# Nanobody design against a VapC family toxin

The target was the type II toxin-antitoxin system VapC family toxin from Haloplanus rubicundus.

Target sequence: MRVVDTTFLVDYLDGHDAVRDYLGAHPDVYVTPAPAFTEVLQGEVYKSDRSTVDVPGARDALEFVDVVGVDERLAVAAAEFAGEVFPPGPKMGAVDALVGALARREGATVVTNDADLTHSETQAVVAVDAYRN

Starting nanobody, numbered sequentially along the chain: EVQLVESGGGLVQPGGSLRLSCAASGSILSIFAMAWYRQAPGKGRELVAGISSRGSTKYADSVKGRFTISRDNAKNTLYLQMNSLRPEDTAVYYCAFGPGLSVRPDLYLYWGQGTLVTVSS

In silico complex, binder last:
């Protein structure tokens, strides 16, 4: 199992070769927390370079990703995860904390290029793969 | 390492039928969308039909009611039943496998080499 963040899914939808290469090399179950998925879909709505805005079409393109809802237990786990990283690690946003906490709960790897999630202090508490390097 | 092989193309008269097949081999994602694209001479690739891992389908308007996409997940094989063929259906037909169903060809991970369909008297 691999947990992906907003940027991974945006880069996939943008056709970045690094993401396609990663997906081809790592056949697995891919998941993301619902708030990250909301950010991806909102990003598609706001793009001016598309001829048609199509939220159902964007969801169909992201079929490979299972979306995990956020209950109180995961919300608390995200706060605890962030508190294990900071200090001395970075203060991370709520969505990054949910990504990290979901991955740690499932014994999964985070797939991301986000600086807060790839930070050495974050990698001490969860497994992380950077896909652009 | 994933290979897609199309078959079933050929020459057919207008109003005729063909069935295309696409077989996959190698390691693939647990969840795959499958699609048929076509490219006529001097034109870009266009989506003909797509099918999600759950059997949800999408068709180009020009082929709705004439073409039927289907898949056999046990054999990793994609099919296209083409009925009531027209001269404008003449193209090279490509199968594509990818992480999700999209009209954008650049989102698909694997492509076949193509099979030619010619609809002519």
């Amino acid at each position: 199992m691999r947990v992906v963040d907003t940027t991974f899914l945006v880069d996939y939808l943008d056709g970045h070769d690094a993401v396609r290469d990663y997906l081809g090399a790592h056949p697995d179950v891919y998941v993301t927390p619902a708030p990250a998925f909301t950010e991806v879909l909102q990003g598609e709505v706001y793009k001016s370079d598309r001829s048609t805005v199509d939220v159902p079409g964007a969801r169909d393109a992201l079929e490979f990703v299972d979306v995990v809802g956020v209950d109180e237990r995961l919300a608390v786990a995200a706060a605890e995860f962030a508190g294990e990283v900071f200090p001395p690690g970075p203060k991370m946003g709520a969505v990054d904390a949910l990504v990290g906490a979901l991955a740690r709960r499932e014994g999964a790897t985070v797939v991301t290029n986000d600086a807060d999630l790839t930070h050495s202090e974050t990698q001490a508490v969860v497994a992380v793969d950077a896909y652009r390097n | 390492e994933v290979q897609l092989v199309e078959s079933g193309g050929g020459l057919v008269q207008p109003g005729g039928s063909l069935r295309l097949s696409c077989a996959a081999s190698g390691s693939i994602l647990s969840i795959f969308a499958m699609a048929w694209y076509r490219q006529a001479p001097g034109k870009g690739r266009e989506l003909v039909a797509g099918i999600s891992s759950r059997g949800s389908t999408k068709y180009a308007d020009s082929v709705k009611g004439r073409f039927t996409i289907s898949r056999d997940n046990a054999k990793n094989t994609l099919y296209l039943q083409m009925n009531s063929l027209r001269p404008e259906d003449t193209a090279v037909y490509y199968c594509a496998f990818g992480p999700g169903l999209s009209v954008r060809p650049d989102l698909y991970l694997y492509w076949g080499q193509g099979t030619l369909v010619t609809v002519s008297s």

However plausible they may look, all structures and binding effects described here were computed, not measured.

## Around Gly100 in CDR3 and Ser30 in CDR1

The first candidate carried G100F, replacing a CDR3 glycine that lay lightly against the target's Tyr12, Asp60, Ala61 and Glu63. It ranked far lower than the starting design, which remained the template, the design on which each new mutation was made. No reliable binding arrangement emerged. The glycine probably sat too close to the target to leave room for an aromatic ring.

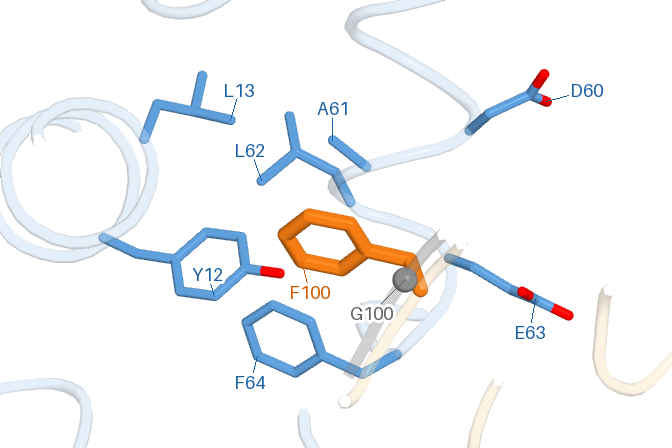
G100F laid onto the earlier design's pose near the target's Tyr12, Asp60, Ala61 and Glu63, with the old side chain gray, the new one orange and target residues blue. These views use one predicted model apiece and draw its polar contacts as dashes; a bond that most other predictions lack is treated as absent in the text.

G100L put a smaller, aliphatic side chain on the same glycine, next to the same target residues. The predicted effect was strongly negative, and again the nanobody could not be placed with confidence. Leucine may also have been too bulky, or the loop may have needed a backbone shape that glycine adopts most easily.

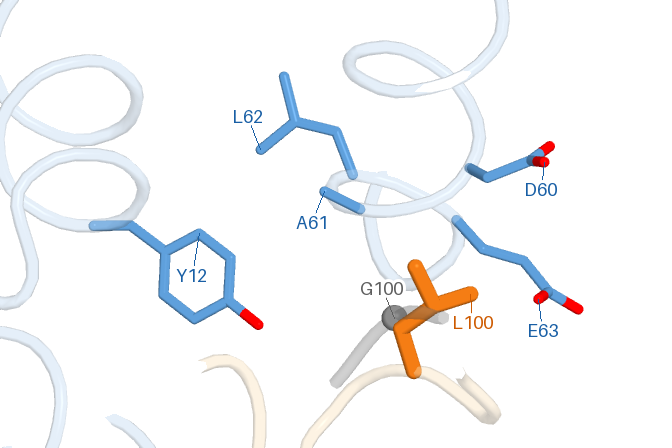
G100L with the target's Tyr12, Asp60, Ala61, Leu62 and Glu63.

In CDR1, S30M changed a serine that only grazed the target's Asp28 and Val29. The modelled interface improved, and this candidate became the template. Met30 brushed the target's Phe64, while the backbone of the nanobody's Leu101 gained a hydrogen bond to Glu63. Methionine suits an aromatic neighbor, but so light a contact suggests that part of the benefit came from a subtle change in how the nanobody sat.

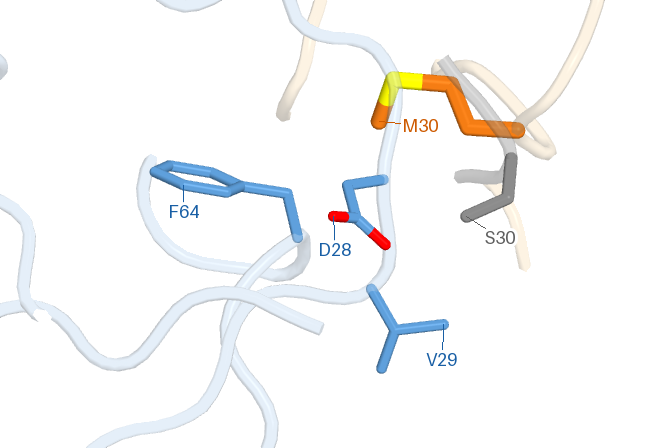
S30M with the target's Asp28, Val29 and Phe64.

L101V shortened that CDR3 leucine, whose backbone was hydrogen-bonded to the backbones of the target's Asp60 and Ala61, and also to Glu63. The candidate ranked lower. Val101 kept only the bond to Glu63, and the nanobody's Ser53 lost its bonds to the same glutamate. Gains elsewhere, including a salt bridge from the nanobody's Arg54 to the target's Asp66, did not compensate. The leucine side chain seemed to help position the backbone for bonding.

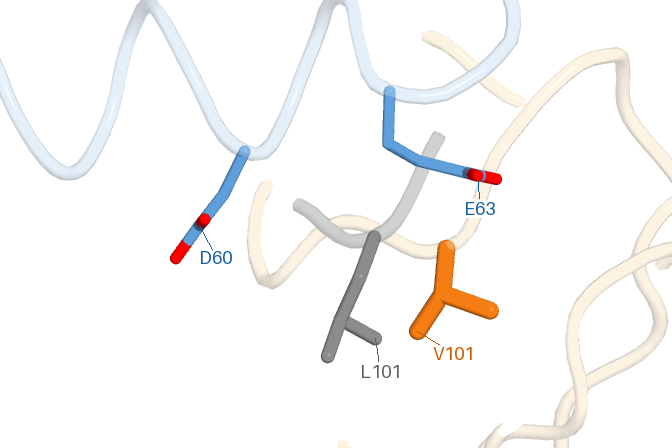
L101V with the target's Asp60 and Glu63.

P99I replaced a CDR3 proline that rested on the target's Tyr12 and Phe64 and shared a backbone hydrogen bond with Phe64. The mutation was computed to be highly unfavorable, and no dependable model of the complex resulted. Isoleucine is hydrophobic enough for this aromatic patch, but it lacks the ring that probably held the loop in shape.

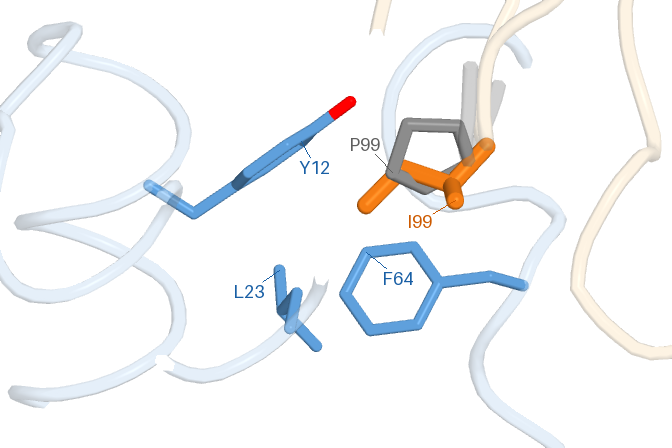
P99I with the target's Tyr12, Leu23 and Phe64.

With L101I, the leucine bonded to the target's Asp60, Ala61 and Glu63 was exchanged for its isomer. The modelled interface deteriorated sharply. Ile101 merely skimmed Asp60 and Ala61, the nanobody's Ser53 lost its backbone bond to Glu63, and its Leu29 left the target's Pro27. The Arg54–Asp66 salt bridge reappeared to no avail. As with valine, branching close to the backbone may have disturbed the bonding geometry.

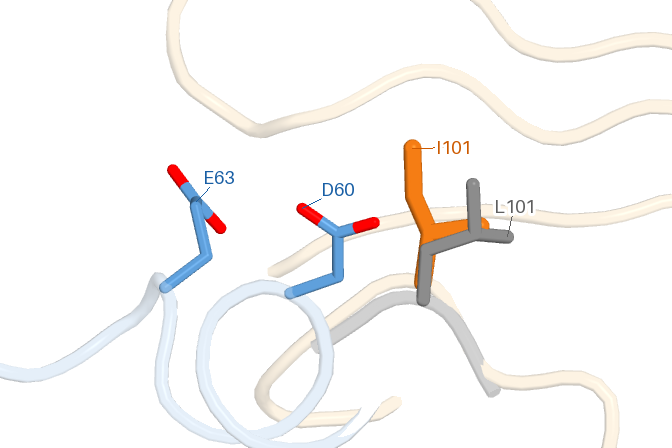
L101I with the target's Asp60 and Glu63.

## The contacts at Pro27, Glu63 and Phe64

The CDR1 mutation L29I altered the nanobody's leucine lying against the target's Pro27. The predicted effect was neutral, and the template kept its leucine. Ile29 covered Pro27 too, so this contact apparently accepted either hydrophobic shape.

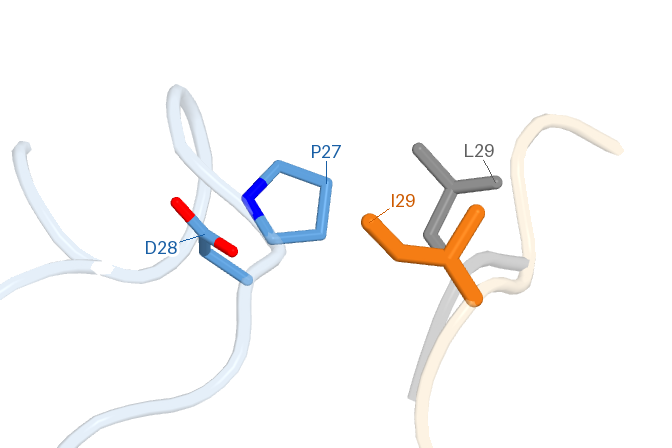
L29I with the target's Pro27 and Asp28.

S52H enlarged a CDR2 serine that had only faint contact with the target's Glu63. This candidate ranked higher and became the template, now carrying S30M and S52H. His52 packed against Asp60 and Glu63 and formed a hydrogen bond to Glu63, while the nanobody's Leu107 settled against the target's Leu13. Histidine probably suited this acidic patch because it reaches farther than serine and offers both a flat packing surface and a hydrogen-bond donor.

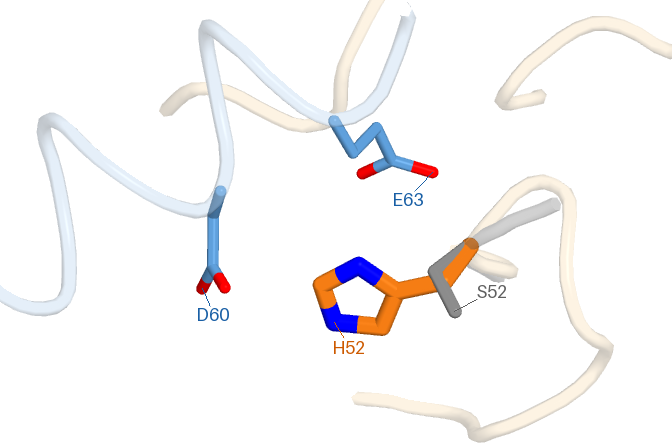
S52H with the target's Asp60 and Glu63.

P99V returned to the proline that sat on the target's Tyr12 and Phe64 and bonded to the Phe64 backbone. Its predicted effect was strongly negative. Val99 preserved all of those contacts, and the nanobody's Met30 and Phe32 found new packing. However, Leu29 came off the target's Pro27, and His52 and Ser53 loosened their hold on Glu63. Losing the proline's rigidity may have changed how the other loops met the target.

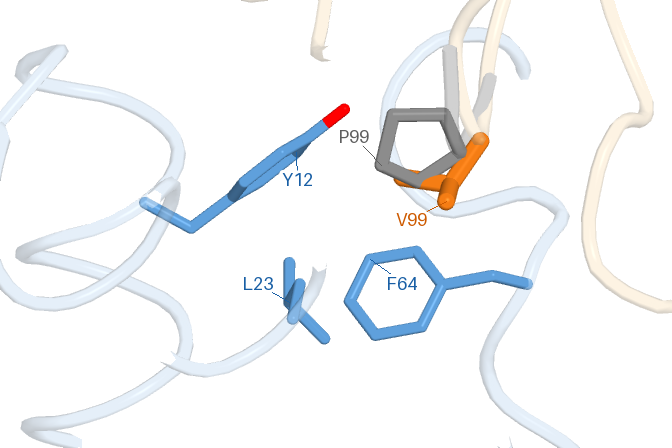
P99V with the target's Tyr12, Leu23 and Phe64.

## The leucines of CDR3

L107I changed a nanobody leucine nestled against the target's Tyr12 and Leu13. The ranking was essentially unchanged, so the mutation was not carried forward. Ile107 made the same contacts, suggesting that either side chain could fill this hydrophobic spot. A salt bridge also formed between the nanobody's Arg104 and the target's Glu44, without evident benefit.

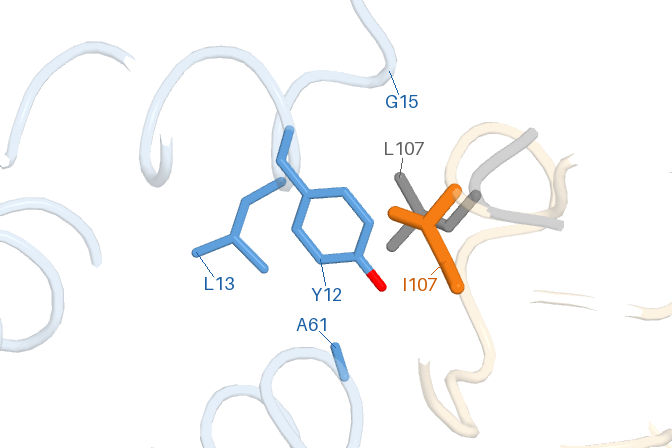
L107I with the target's Tyr12, Leu13, Gly15 and Ala61.

L101I was then made on the template containing His52, where Leu101 still bonded through its backbone to the target's Asp60, Ala61 and Glu63. It ranked far lower here as well. This time Ile101 retained the bonds to Asp60 and Ala61, but both it and the nanobody's Ser53 lost their backbone bonds to Glu63. Those losses, common to both isoleucine candidates, pointed to the bonding around Glu63 as the sensitive feature.

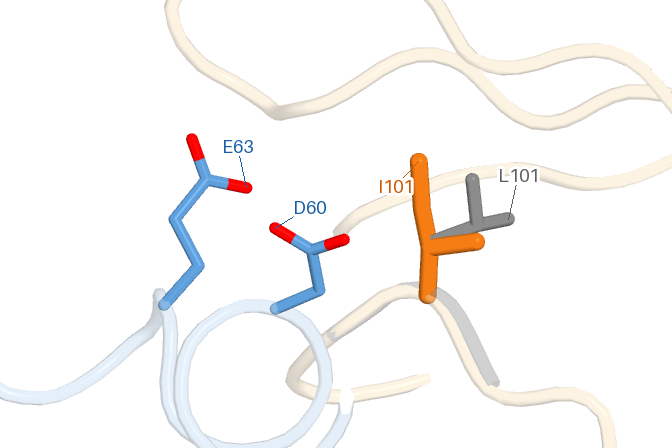
L101I on the His52 template, with the target's Asp60 and Glu63.

Farther along CDR3, L109I replaced a leucine that leaned on the target's Arg20 and Leu23. The modelled interface was about as good as before, and the template stood. Ile109 kept Leu23 and traded Arg20 for Gly24, so this helix face seemed to offer more than one way to seat an aliphatic side chain.

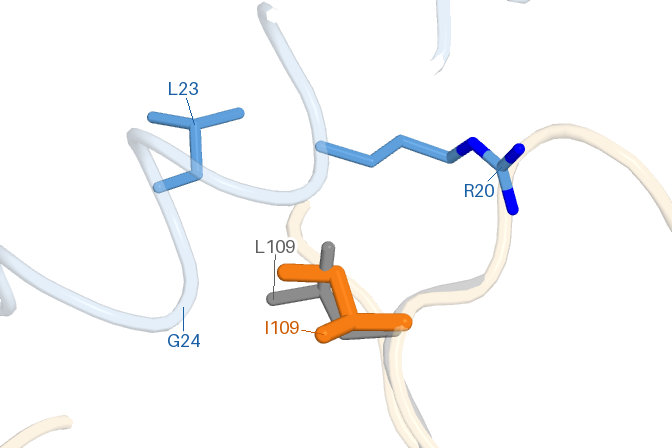
L109I with the target's Arg20, Leu23 and Gly24.

L101D introduced a negative charge at the leucine whose backbone held the target's Asp60, Ala61 and Glu63. It was computed to be very unfavorable. Asp101 kept only the bond to Asp60, and its carboxylate lay close to that residue's like charge. The nanobody's Ser53 again lost its backbone bond to Glu63, and new CDR1 packing did not make up the difference. Repulsion probably added to the cost of losing leucine's shape.

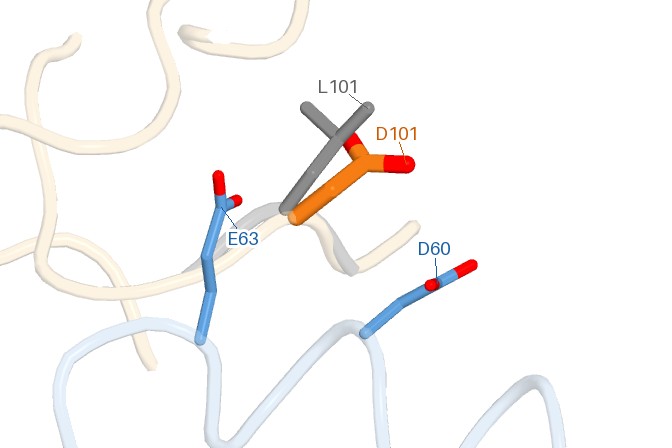
L101D with the target's Asp60 and Glu63.

## CDR3 from Pro99 to Tyr110

G100Q placed a flexible, polar side chain on the glycine beside the target's Tyr12, Asp60, Ala61 and Glu63. The candidate ranked far below the template. Gln100 hydrogen-bonded to Tyr12 and packed against Tyr12, Ala61 and Glu63, but the nanobody shifted on the target. Its Leu101 lost the backbone bond to Ala61, His52 left Asp60, and Leu29 left Pro27. As with phenylalanine and leucine, the side chain apparently could not fit the original arrangement.

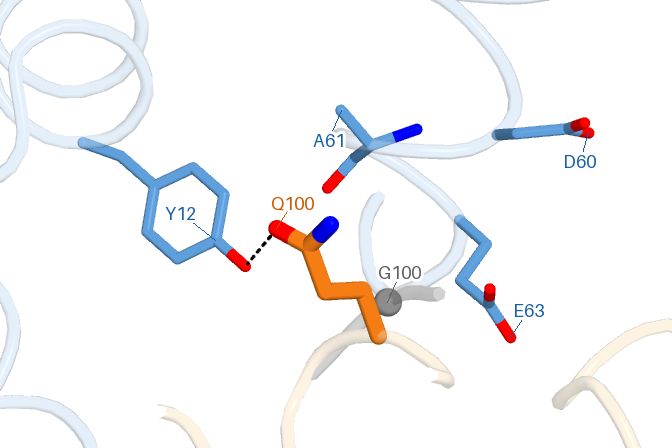
G100Q with the target's Tyr12, Asp60, Ala61 and Glu63.

D106H replaced a CDR3 aspartate whose backbone formed a hydrogen bond to the target's Arg20. The predicted effect was positive, and the mutation joined S30M and S52H in the template. His106 kept that bond and packed onto the target's Gly15. The Arg104–Glu44 salt bridge formed, while the nanobody's Pro99 lost its backbone bond to Phe64. Because the same salt bridge had brought no clear gain with L107I, likelier explanations were the ring lying on the exposed glycine or the removal of a negative charge near an acidic target.

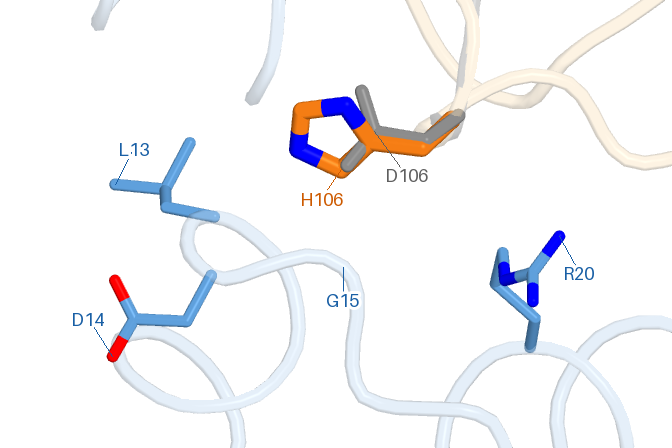
D106H with the target's Leu13, Asp14, Gly15 and Arg20.

Y110R changed a CDR3 tyrosine that made only glancing contact with the target's Gly24. The modelled interface deteriorated. Arg110 found no lasting partner on the target, the nanobody's Leu109 came away from Leu23, and its Leu29 came away from Pro27. The tyrosine may have supported the neighboring packing despite contributing little directly.

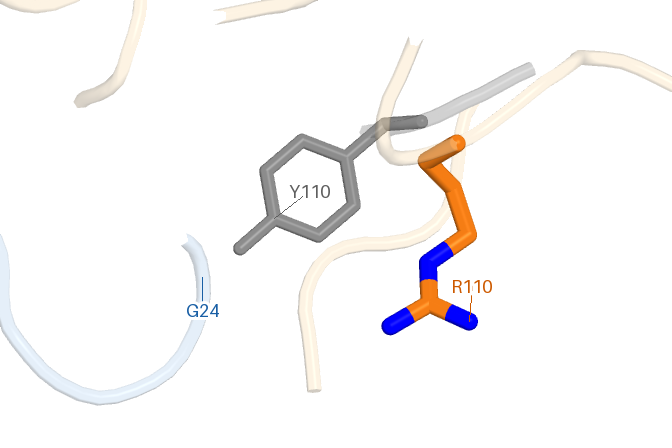
Y110R with the target's Gly24.

P99N put a small polar residue in place of the proline resting on the target's Tyr12 and Phe64. This candidate ranked far lower. Asn99 packed against both aromatics and Leu23 and restored the backbone bond to Phe64, although the nanobody's Leu109 lost Leu23. The contacts alone did not explain so large a drop, but it matched the isoleucine and valine results in suggesting a need for proline's constrained backbone.

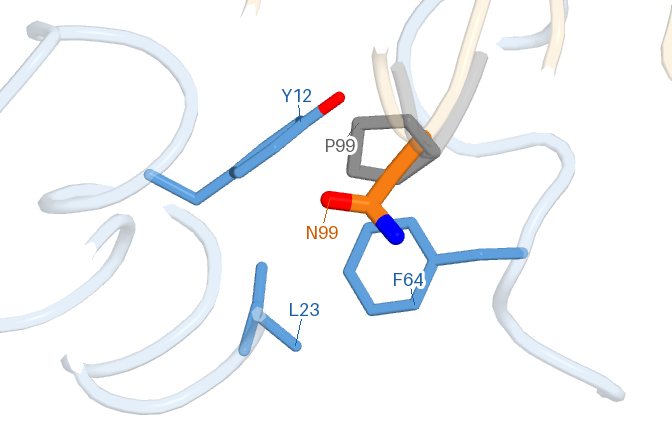
P99N with the target's Tyr12, Leu23 and Phe64.

## The resulting interface

The best design combined S30M, S52H and D106H. It ranked far higher than the starting nanobody, and its interface was predicted with confidence.

Final sequence: EVQLVESGGGLVQPGGSLRLSCAASGSILMIFAMAWYRQAPGKGRELVAGIHSRGSTKYADSVKGRFTISRDNAKNTLYLQMNSLRPEDTAVYYCAFGPGLSVRPHLYLYWGQGTLVTVSS

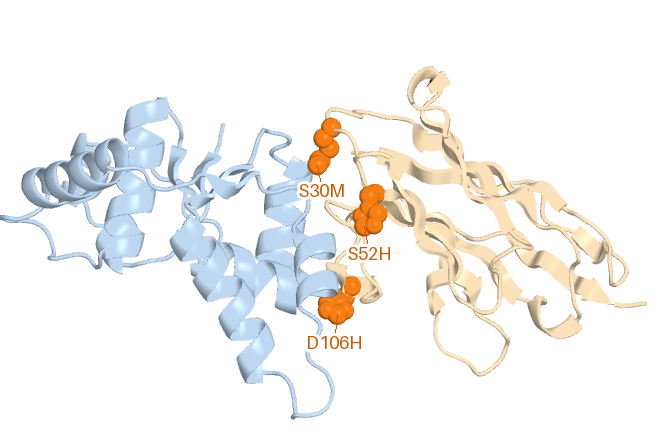
The whole final complex, with the target pale blue, the nanobody pale orange and the side chains that differ from the start as orange spheres.

The predictions favored keeping the nanobody's Pro99, Gly100 and Leu101 intact: a rigid proline on the target's Tyr12 and Phe64, no side chain at 100, and a leucine whose backbone bonded to Ala61 and Glu63. Every substitution tried in this stretch ranked lower, even those that added contacts. Around the target's Asp60 and Glu63, the models favored hydrogen-bond donors, with histidine at nanobody position 52 and Ser53 retained.

Elsewhere on the nanobody, methionine was preferred to serine at 30, and histidine to aspartate at 106, beside the target's Gly15 and Arg20. Arg104 bonded to the target's Leu13 backbone and paired with Glu44, though it was never varied. Leucine and isoleucine served about equally at 29 against Pro27, at 107 against Tyr12 and Leu13, and at 109 against Leu23.

The predictions argued against bulk at nanobody position 100, beta-branching or negative charge at 101, and giving up Pro99 or exchanging Tyr110 for arginine. New contacts elsewhere were not predicted to repay a loss of backbone hydrogen bonds to the target's Glu63.